# Antibody mutations against an Arthrobacter DUF1918 protein

A tryptophan on a strand marks this site on the DUF1918 domain-containing protein from Arthrobacter. The site also includes a short proline-glycine-leucine helix and an acidic loop. Every structure and binding outcome here is computed rather than measured.

Target: MPSASTSPCRTNAPARRVRHISSIHRGDYVEARSGDHVYYRGEVRDTAPGLATLWLNDEESGMHTAVSTEDFTIWRTQR

Starting antibody Fv: VH: EVTLKESGPALVKPTQTLTLTCTFSGFPLSTDKALFGWIRQPPGKALEWLANILLNNRKQYNPSLKNRLTISKDTSKNQVVLTMTNMDPVDTATYYCARIEDYGFSVWGQGTMVTVSS VL: DIQMTQSPSSLSASVGDRVTITCLASEDLDGYLAWYQQKPGKAPKLLIYAADYLESGVPSRFSGSGSGTDYTLTISSLQPEDFATYYCQQYVSDFFTFGGGTKVEIK

In silico complex, binder last:
Amino acid sequence: MPSASTSPCRTNAPARRVRHISSIHRGDYVEARSGDHVYYRGEVRDTAPGLATLWLNDEESGMHTAVSTEDFTIWRTQR
Amino acid sequence: EVTLKESGPALVKPTQTLTLTCTFSGFPLSTDKALFGWIRQPPGKALEWLANILLNNRKQYNPSLKNRLTISKDTSKNQVVLTMTNMDPVDTATYYCARIEDYGFSVWGQGTMVTVSS
Amino acid sequence: DIQMTQSPSSLSASVGDRVTITCLASEDLDGYLAWYQQKPGKAPKLLIYAADYLESGVPSRFSGSGSGTDYTLTISSLQPEDFATYYCQQYVSDFFTFGGGTKVEIK
Repeated sequence: MPSASTSPCRTNAPARRVRHISSIHRGDYVEARSGDHVYYRGEVRDTAPGLATLWLNDEESGMHTAVSTEDFTIWRTQR
Repeated sequence: EVTLKESGPALVKPTQTLTLTCTFSGFPLSTDKALFGWIRQPPGKALEWLANILLNNRKQYNPSLKNRLTISKDTSKNQVVLTMTNMDPVDTATYYCARIEDYGFSVWGQGTMVTVSS
Repeated sequence: DIQMTQSPSSLSASVGDRVTITCLASEDLDGYLAWYQQKPGKAPKLLIYAADYLESGVPSRFSGSGSGTDYTLTISSLQPEDFATYYCQQYVSDFFTFGGGTKVEIK
């Protein structure tokens, strides 16, 4: 598991839970959370609702990352 | 650079089980984060999707073939394996593996031709 | 099951022609539509994803458009290397469906 940001002071922009990943667009900023912890944060490259997957450019690692929307809750935020 | 290569028998008899292996390399990430699919194409005909293997080993199958297909991943060997039971001459096709990245099949193997005949 | 109907099934065109290929889906795809090019004896190659985004390295003469159930691939000025078969493919659902293909031949 990659290390997630757990600091409440880091990137505390308002975030809203997204229930349908088809509403997420390329360029949106999102967080992938498990419980209270943010595991991935970054700009969405694309989504595949049928695969329960989205791809983002992870801000912390700088890497293109596939994220399971069944394993994480997805939260839309602002930069 | 990401590469994929299919391997398996060129000739299979009716009723036998086909096992195909897709070997991949050049991934910048662990194969546990990679998604893959299998597609076939009978000679002169359209592409037909067979199966996907997703994150966390989740699997999807073509509904018309699901009782005949099994897809699995062996990360220690960098392989994805497709098994198709009860082969029939109508299953004669070129079989492709492909990596799913972002949206669809972004990188394809060169394909392997499988002929089903007595 | 989502049915994908491509038209035409084949066409003849000259270098320089504008070519339009259509893909009709039996259900709303919400833009989750890809286009592939396949040359004889070769694996398919991804051209367009998300209905209208060009894959890296694809020439700008290729474009995609459409929404809902109706999608179009356009080649603005056909080149000799563009003679191939083109496939659409939906990825909105938990099963994938390819169209029947459109063969583009030299006139």

Numbering is sequential along each chain, not by an antibody scheme. Each mutant is built on and compared with the reference, the best design so far.

## Heavy-chain alanine in place of Ile100 and glutamate in place of Asp102

Is this mutant predicted to bind less or more avidly than the starting design?

Result: Far less avidly. In CDR-H3, Ile100 rests against target Trp55, while Asp102 forms a salt bridge with target Arg45 and a hydrogen bond with His64. The mutant cannot be placed reliably, so contacts cannot explain the drop.

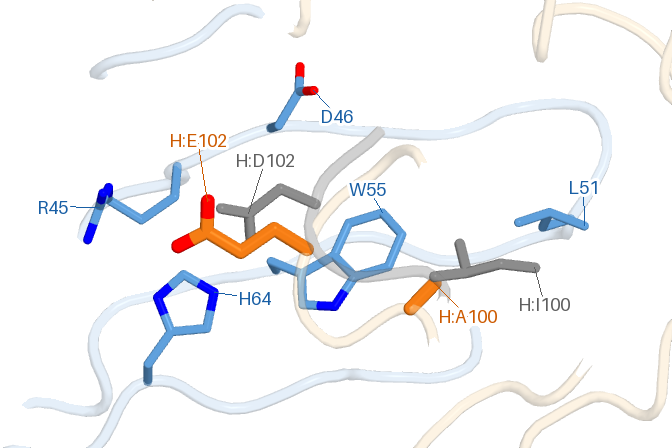
Heavy-chain Ala100 and Glu102 near target Arg45, Trp55 and His64, with old side chains gray, new ones orange and target residues blue. The close-ups each come from a single predicted structure, whose polar contacts are dashed; a bond that most other predictions lack is treated as absent in the text.

## Glutamine in place of heavy-chain Lys33, serine in place of light-chain Asp94

Do these mutations strengthen predicted binding?

Result: Yes, and this becomes the reference. Lys33 only grazes the target, whereas Gln33 hydrogen-bonds to the backbone of target Ala66, plausibly a good use for a neutral amide. Light-chain position 94 still skims target Gly50, and light-chain Tyr91 gains contact with target Ala48. Neither mutation can be credited alone.

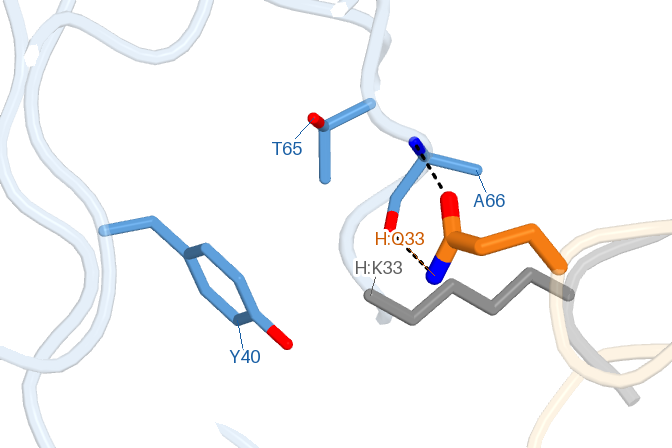
Glutamine in place of heavy-chain Lys33, with target Tyr40, Thr65 and Ala66.

## Glycine in place of heavy-chain Leu54, leucine in place of light-chain Ser94

Is modelled binding tightened or loosened?

Result: Loosened, by the look of it. Glycine gives up Leu54's hydrophobic contact with target Leu51, and light-chain Val92 loses its backbone hydrogen bond to target Gly50. New packing, including Leu94 against that same glycine, apparently fails to compensate.

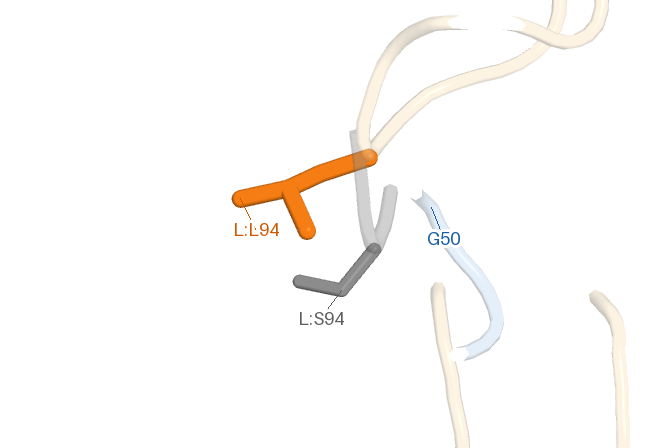
Leucine in place of light-chain Ser94, with target Gly50.

## Heavy-chain serine in place of Gln33 and valine in place of Gln60

Would this mutant hurt the antibody's predicted grip?

Result: Yes, it would. The glutamines hydrogen-bond to the target backbone at Ala66 and Gly50 respectively, and both bonds disappear. Serine is probably too short, and valine's side chain cannot hydrogen-bond.

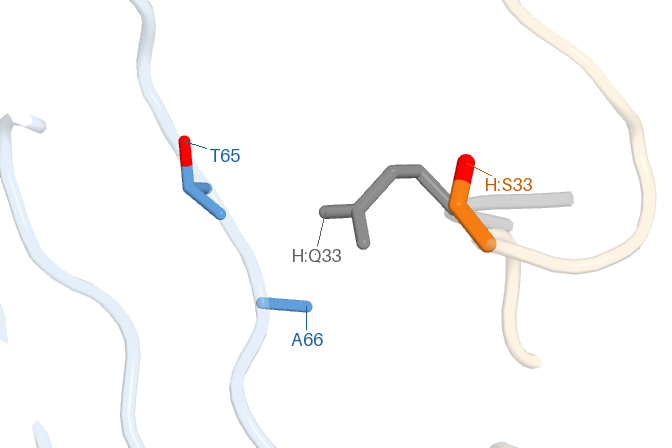
Serine in place of heavy-chain Gln33, with target Thr65 and Ala66.

## Valine in place of heavy-chain Gln33; light-chain isoleucine in place of Tyr32 and leucine in place of Ser94

In which direction do these mutations push computed binding?

Result: Sharply downward. In the reference, Gln33 and Tyr32 hydrogen-bond to target Ala66 and Thr47, while Ser94 contributes little contact. Nonpolar side chains cannot supply those bonds, but without a dependable structure that explanation is tentative.

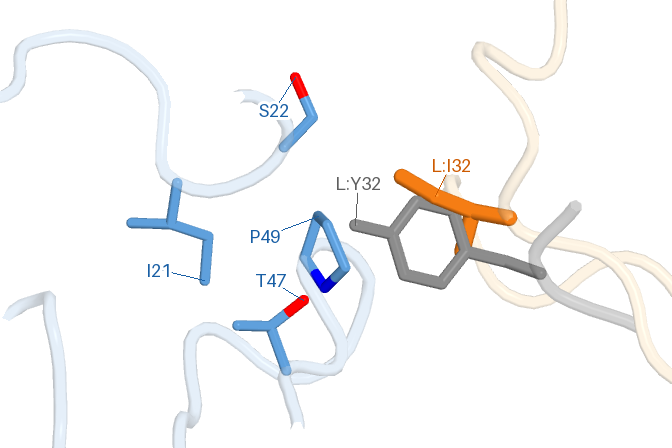
Isoleucine in place of light-chain Tyr32, with target Thr47 and Pro49.

## Glutamate in place of heavy-chain Asp102, tyrosine in place of light-chain Val92

With these swaps, is the antibody expected to hold on any differently?

Result: Yes, it holds on better, and both are kept. The longer Glu102 retains the bonds to target Arg45 and His64 and adds packing against Asp46 and Trp55. Tyr92 keeps the backbone bond to target Gly50 and leans on Pro49. Either addition may help, although light-chain Tyr91 leaves target Ala48.

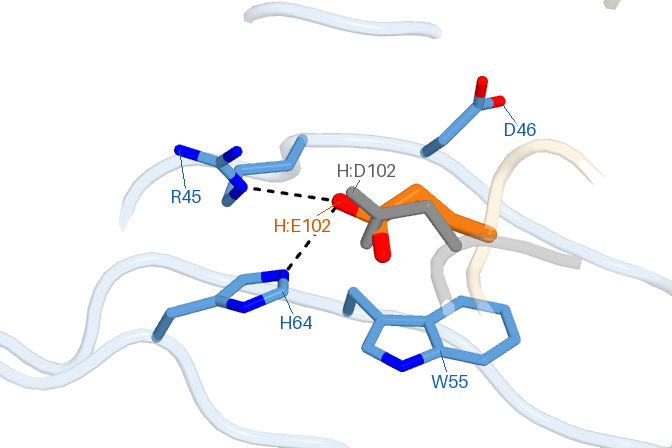
Glutamate in place of heavy-chain Asp102, with target Arg45, Asp46, Trp55 and His64.

## Heavy-chain tyrosine in place of Asn56, alanine in place of Ile100 and serine in place of Glu101

Is this mutant predicted to bind less or more avidly than the reference?

Result: More avidly, and all three carry forward. Tyr56 trades a hydrogen bond to target Asp71 for broad contact with Ser68, Asp71 and Phe72. Heavy-chain Ala100 and Leu35 settle against target Leu51, while Ser101 stays peripheral. The added packing may outweigh heavy-chain Glu102 losing its salt bridge and nearing the like charge of target Asp46. Ala100 with Glu102 fares badly in the first mutant, so context evidently matters.

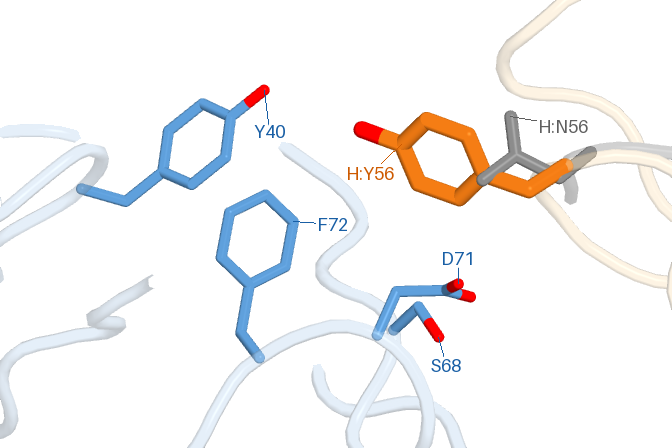
Tyrosine in place of heavy-chain Asn56, with target Ser68, Asp71 and Phe72.

## Glutamate in place of heavy-chain Arg58, phenylalanine in place of light-chain Tyr91

Does this pair strengthen modelled binding?

Result: No, it gets weaker. Arg58's salt bridge with target Asp71 gives way to neighbouring negative charges, which probably repel. Phe91 preserves tyrosine's contacts, but light-chain Tyr53 leaves target Arg26 and light-chain Tyr32 loses packing against target Thr47.

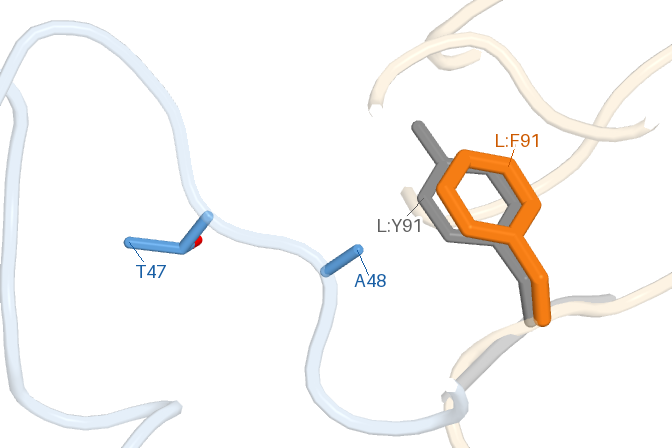
Phenylalanine in place of light-chain Tyr91, with target Thr47 and Ala48.

## Tyrosine in place of heavy-chain Arg58, lysine in place of light-chain Tyr32

Does predicted binding tighten or loosen?

Result: It appears to loosen greatly. Tyr58 replaces the salt bridge to target Asp71 with a hydrogen bond. Lys32 gains a salt bridge with target Asp46 but loses the ring's packing against Ser22 and Thr47. These trades hardly explain so large a fall.

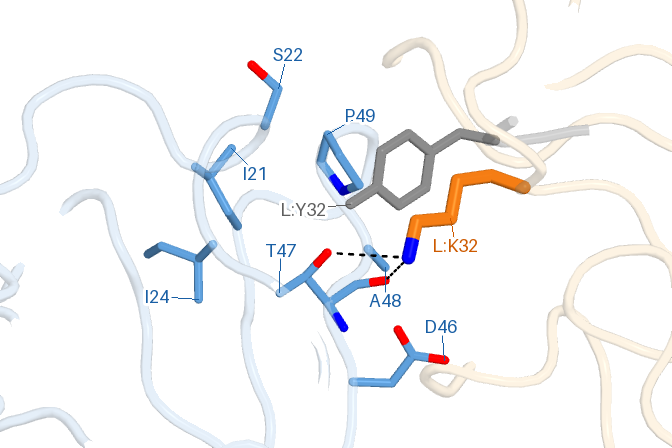
Lysine in place of light-chain Tyr32, with target Ser22, Asp46, Thr47 and Pro49.

## Arginine in place of heavy-chain Tyr56, aspartate in place of light-chain Tyr53

Would these mutations hurt the antibody's grip?

Result: No, binding is expected to hold steady, and the reference stays. Arg56 pairs with target Asp71, and Asp53 with target Arg26. These salt bridges may simply offset the lost tyrosine contacts.

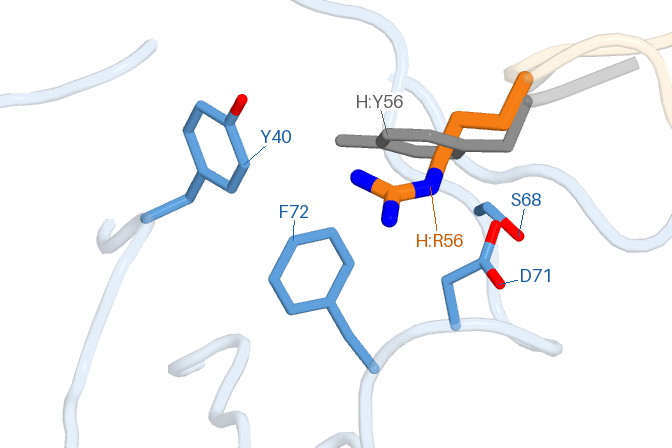
Arginine in place of heavy-chain Tyr56, with target Ser68, Asp71 and Phe72.

## Light-chain asparagine in place of Tyr92 and valine in place of Ser93

Which way does computed binding move?

Result: It stays about level, and neither is kept. In CDR-L3, Asn92 gives up packing against target Pro49 but retains the backbone bond to Gly50, which may matter more. Position 93 only brushes the target either way.

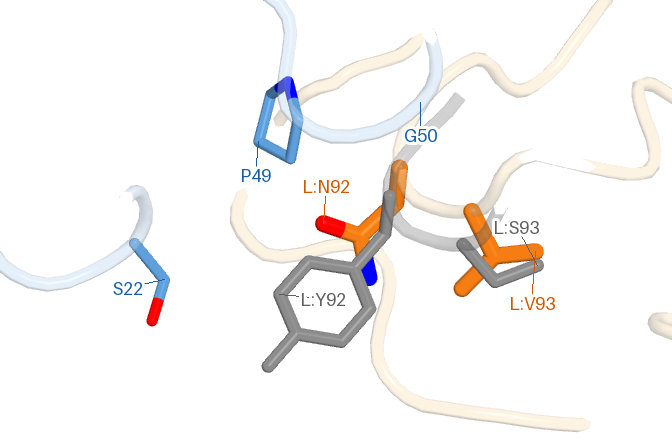
Light-chain Asn92 and Val93 replacing tyrosine and serine, with target Pro49 and Gly50.

## Heavy-chain glycine in place of Tyr56 and aspartate in place of Glu102

Does the modelled antibody hold on any differently?

Result: Yes, it loses much of its hold. Glycine removes the ring lying across target Ser68, Asp71 and Phe72, while Asp102 keeps glutamate's contacts. That suggests the ring matters, though the shorter acid may share the blame.

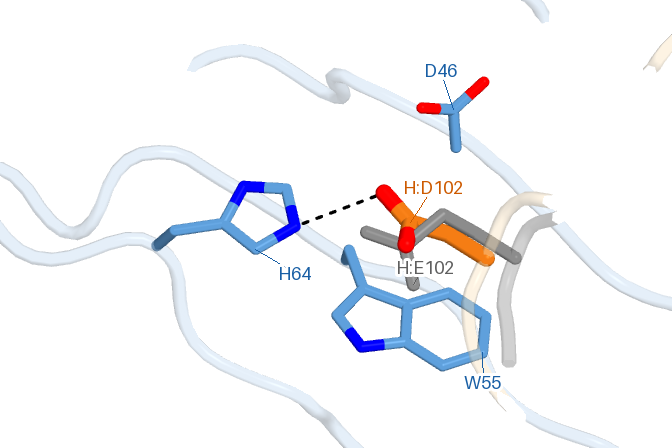
Aspartate in place of heavy-chain Glu102, with target Asp46, Trp55 and His64.

## Arginine in place of both heavy-chain Gln60 and light-chain Tyr53

Is predicted binding less or more avid?

Result: More avid, making this the reference. Arg60 exchanges a hydrogen bond to target Gly50 for a salt bridge with Glu70, plausibly suiting the acidic loop. Arg53 still lies against target Arg26 but loses the hydrogen bond and brings a like charge close, so it may merely be tolerated.

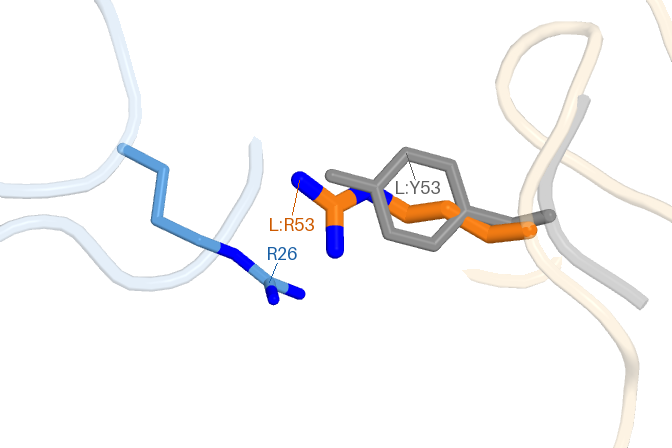
Arginine in place of light-chain Tyr53, with target Arg26.

## Leucine in place of both heavy-chain Glu102 and light-chain Asp30

Do the leucines strengthen computed binding?

Result: No, it gets far weaker. Leu102 preserves packing but loses glutamate's hydrogen bonds to target Trp55 and His64, suggesting this spot needs a polar tip. Light-chain position 30 scarcely reaches target Ser22 before or after.

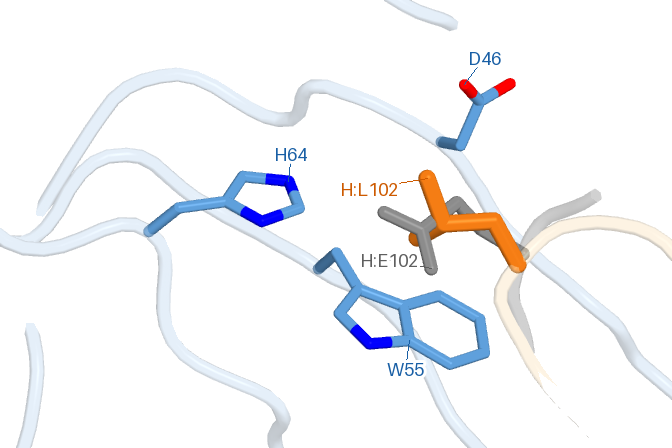
Leucine in place of heavy-chain Glu102, with target Asp46, Trp55 and His64.

## Asparagine in place of heavy-chain Asp32, aspartate in place of light-chain Ser94

Is predicted binding tightened or loosened?

Result: Seemingly neither, so the reference stands. Heavy-chain position 32 makes no lasting contact, and light-chain position 94 remains at the rim near target Gly50. Heavy-chain Leu29 regains contact with target Met63, without evident benefit.

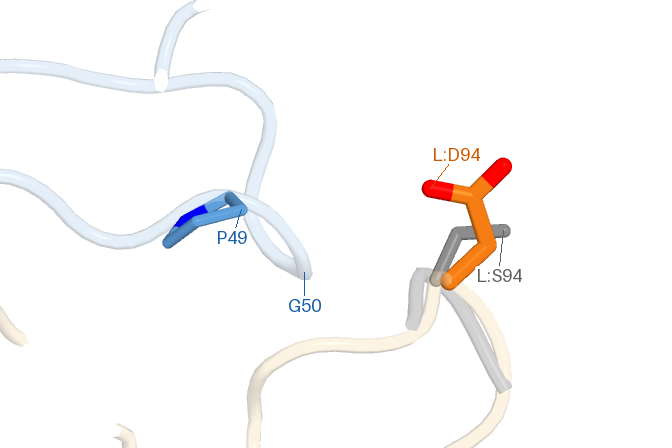
Aspartate in place of light-chain Ser94, with target Pro49 and Gly50.

## Heavy-chain lysine in place of Gln33 and aspartate in place of Glu102

Would restoring these starting residues hurt the predicted grip?

Result: Yes, severely. In the reference, Gln33 hydrogen-bonds to target Ala66, and Glu102 to target Trp55 and His64. Those bonds may be disrupted, but no trustworthy placement emerges to show it.

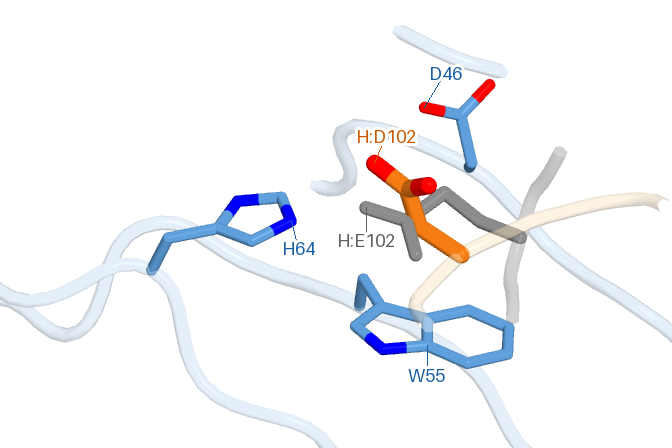
Aspartate in place of heavy-chain Glu102, overlaid on the earlier design's pose, with target Asp46, Trp55 and His64.

## What does this target want from a binder?

The best design overall is predicted to bind far better than the start. It carries heavy-chain Gln33, Tyr56, Arg60, Ala100, Ser101 and Glu102, with light-chain Arg53, Tyr92 and Ser94.

Final design: VH: EVTLKESGPALVKPTQTLTLTCTFSGFPLSTDQALFGWIRQPPGKALEWLANILLYNRKRYNPSLKNRLTISKDTSKNQVVLTMTNMDPVDTATYYCARASEYGFSVWGQGTMVTVSS VL: DIQMTQSPSSLSASVGDRVTITCLASEDLDGYLAWYQQKPGKAPKLLIYAADRLESGVPSRFSGSGSGTDYTLTISSLQPEDFATYYCQQYYSSFFTFGGGTKVEIK

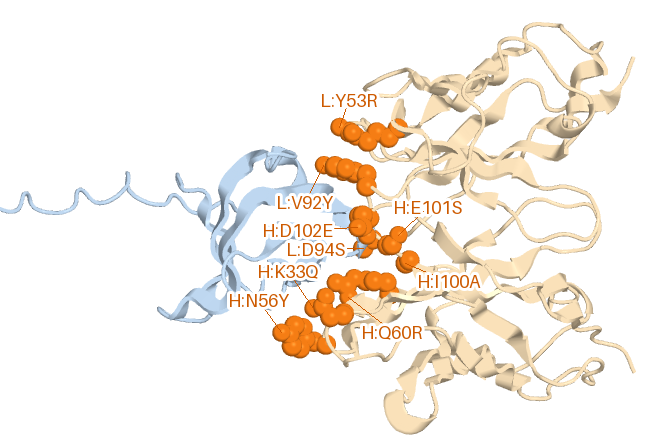
The final complex, target pale blue and antibody pale orange, with mutated side chains as orange spheres.

Because the mutations come in groups, individual preferences are inferences. On the heavy chain, the predictions favor glutamine at 33 to reach the backbone of target Ala66, and glutamate at 102 to hydrogen-bond with target Trp55 and His64. They favor tyrosine at 56 and arginines at 58 and 60 against the target's Glu70–Asp71 loop, plus nonpolar side chains at 35, 54 and 100 around target Leu51.

On the light chain, they favor tyrosine at 32 against target Thr47 and Pro49, and backbone bonds from 91 and 92 to target Gly50. Side chains at 92 and 93 appear more forgiving.

The predictions discourage glycine at heavy-chain 54 or 56, losing the positive charge at heavy-chain 58, and nonpolar replacements for the hydrogen-bonding side chains at heavy-chain 33 and 102 or light-chain 32.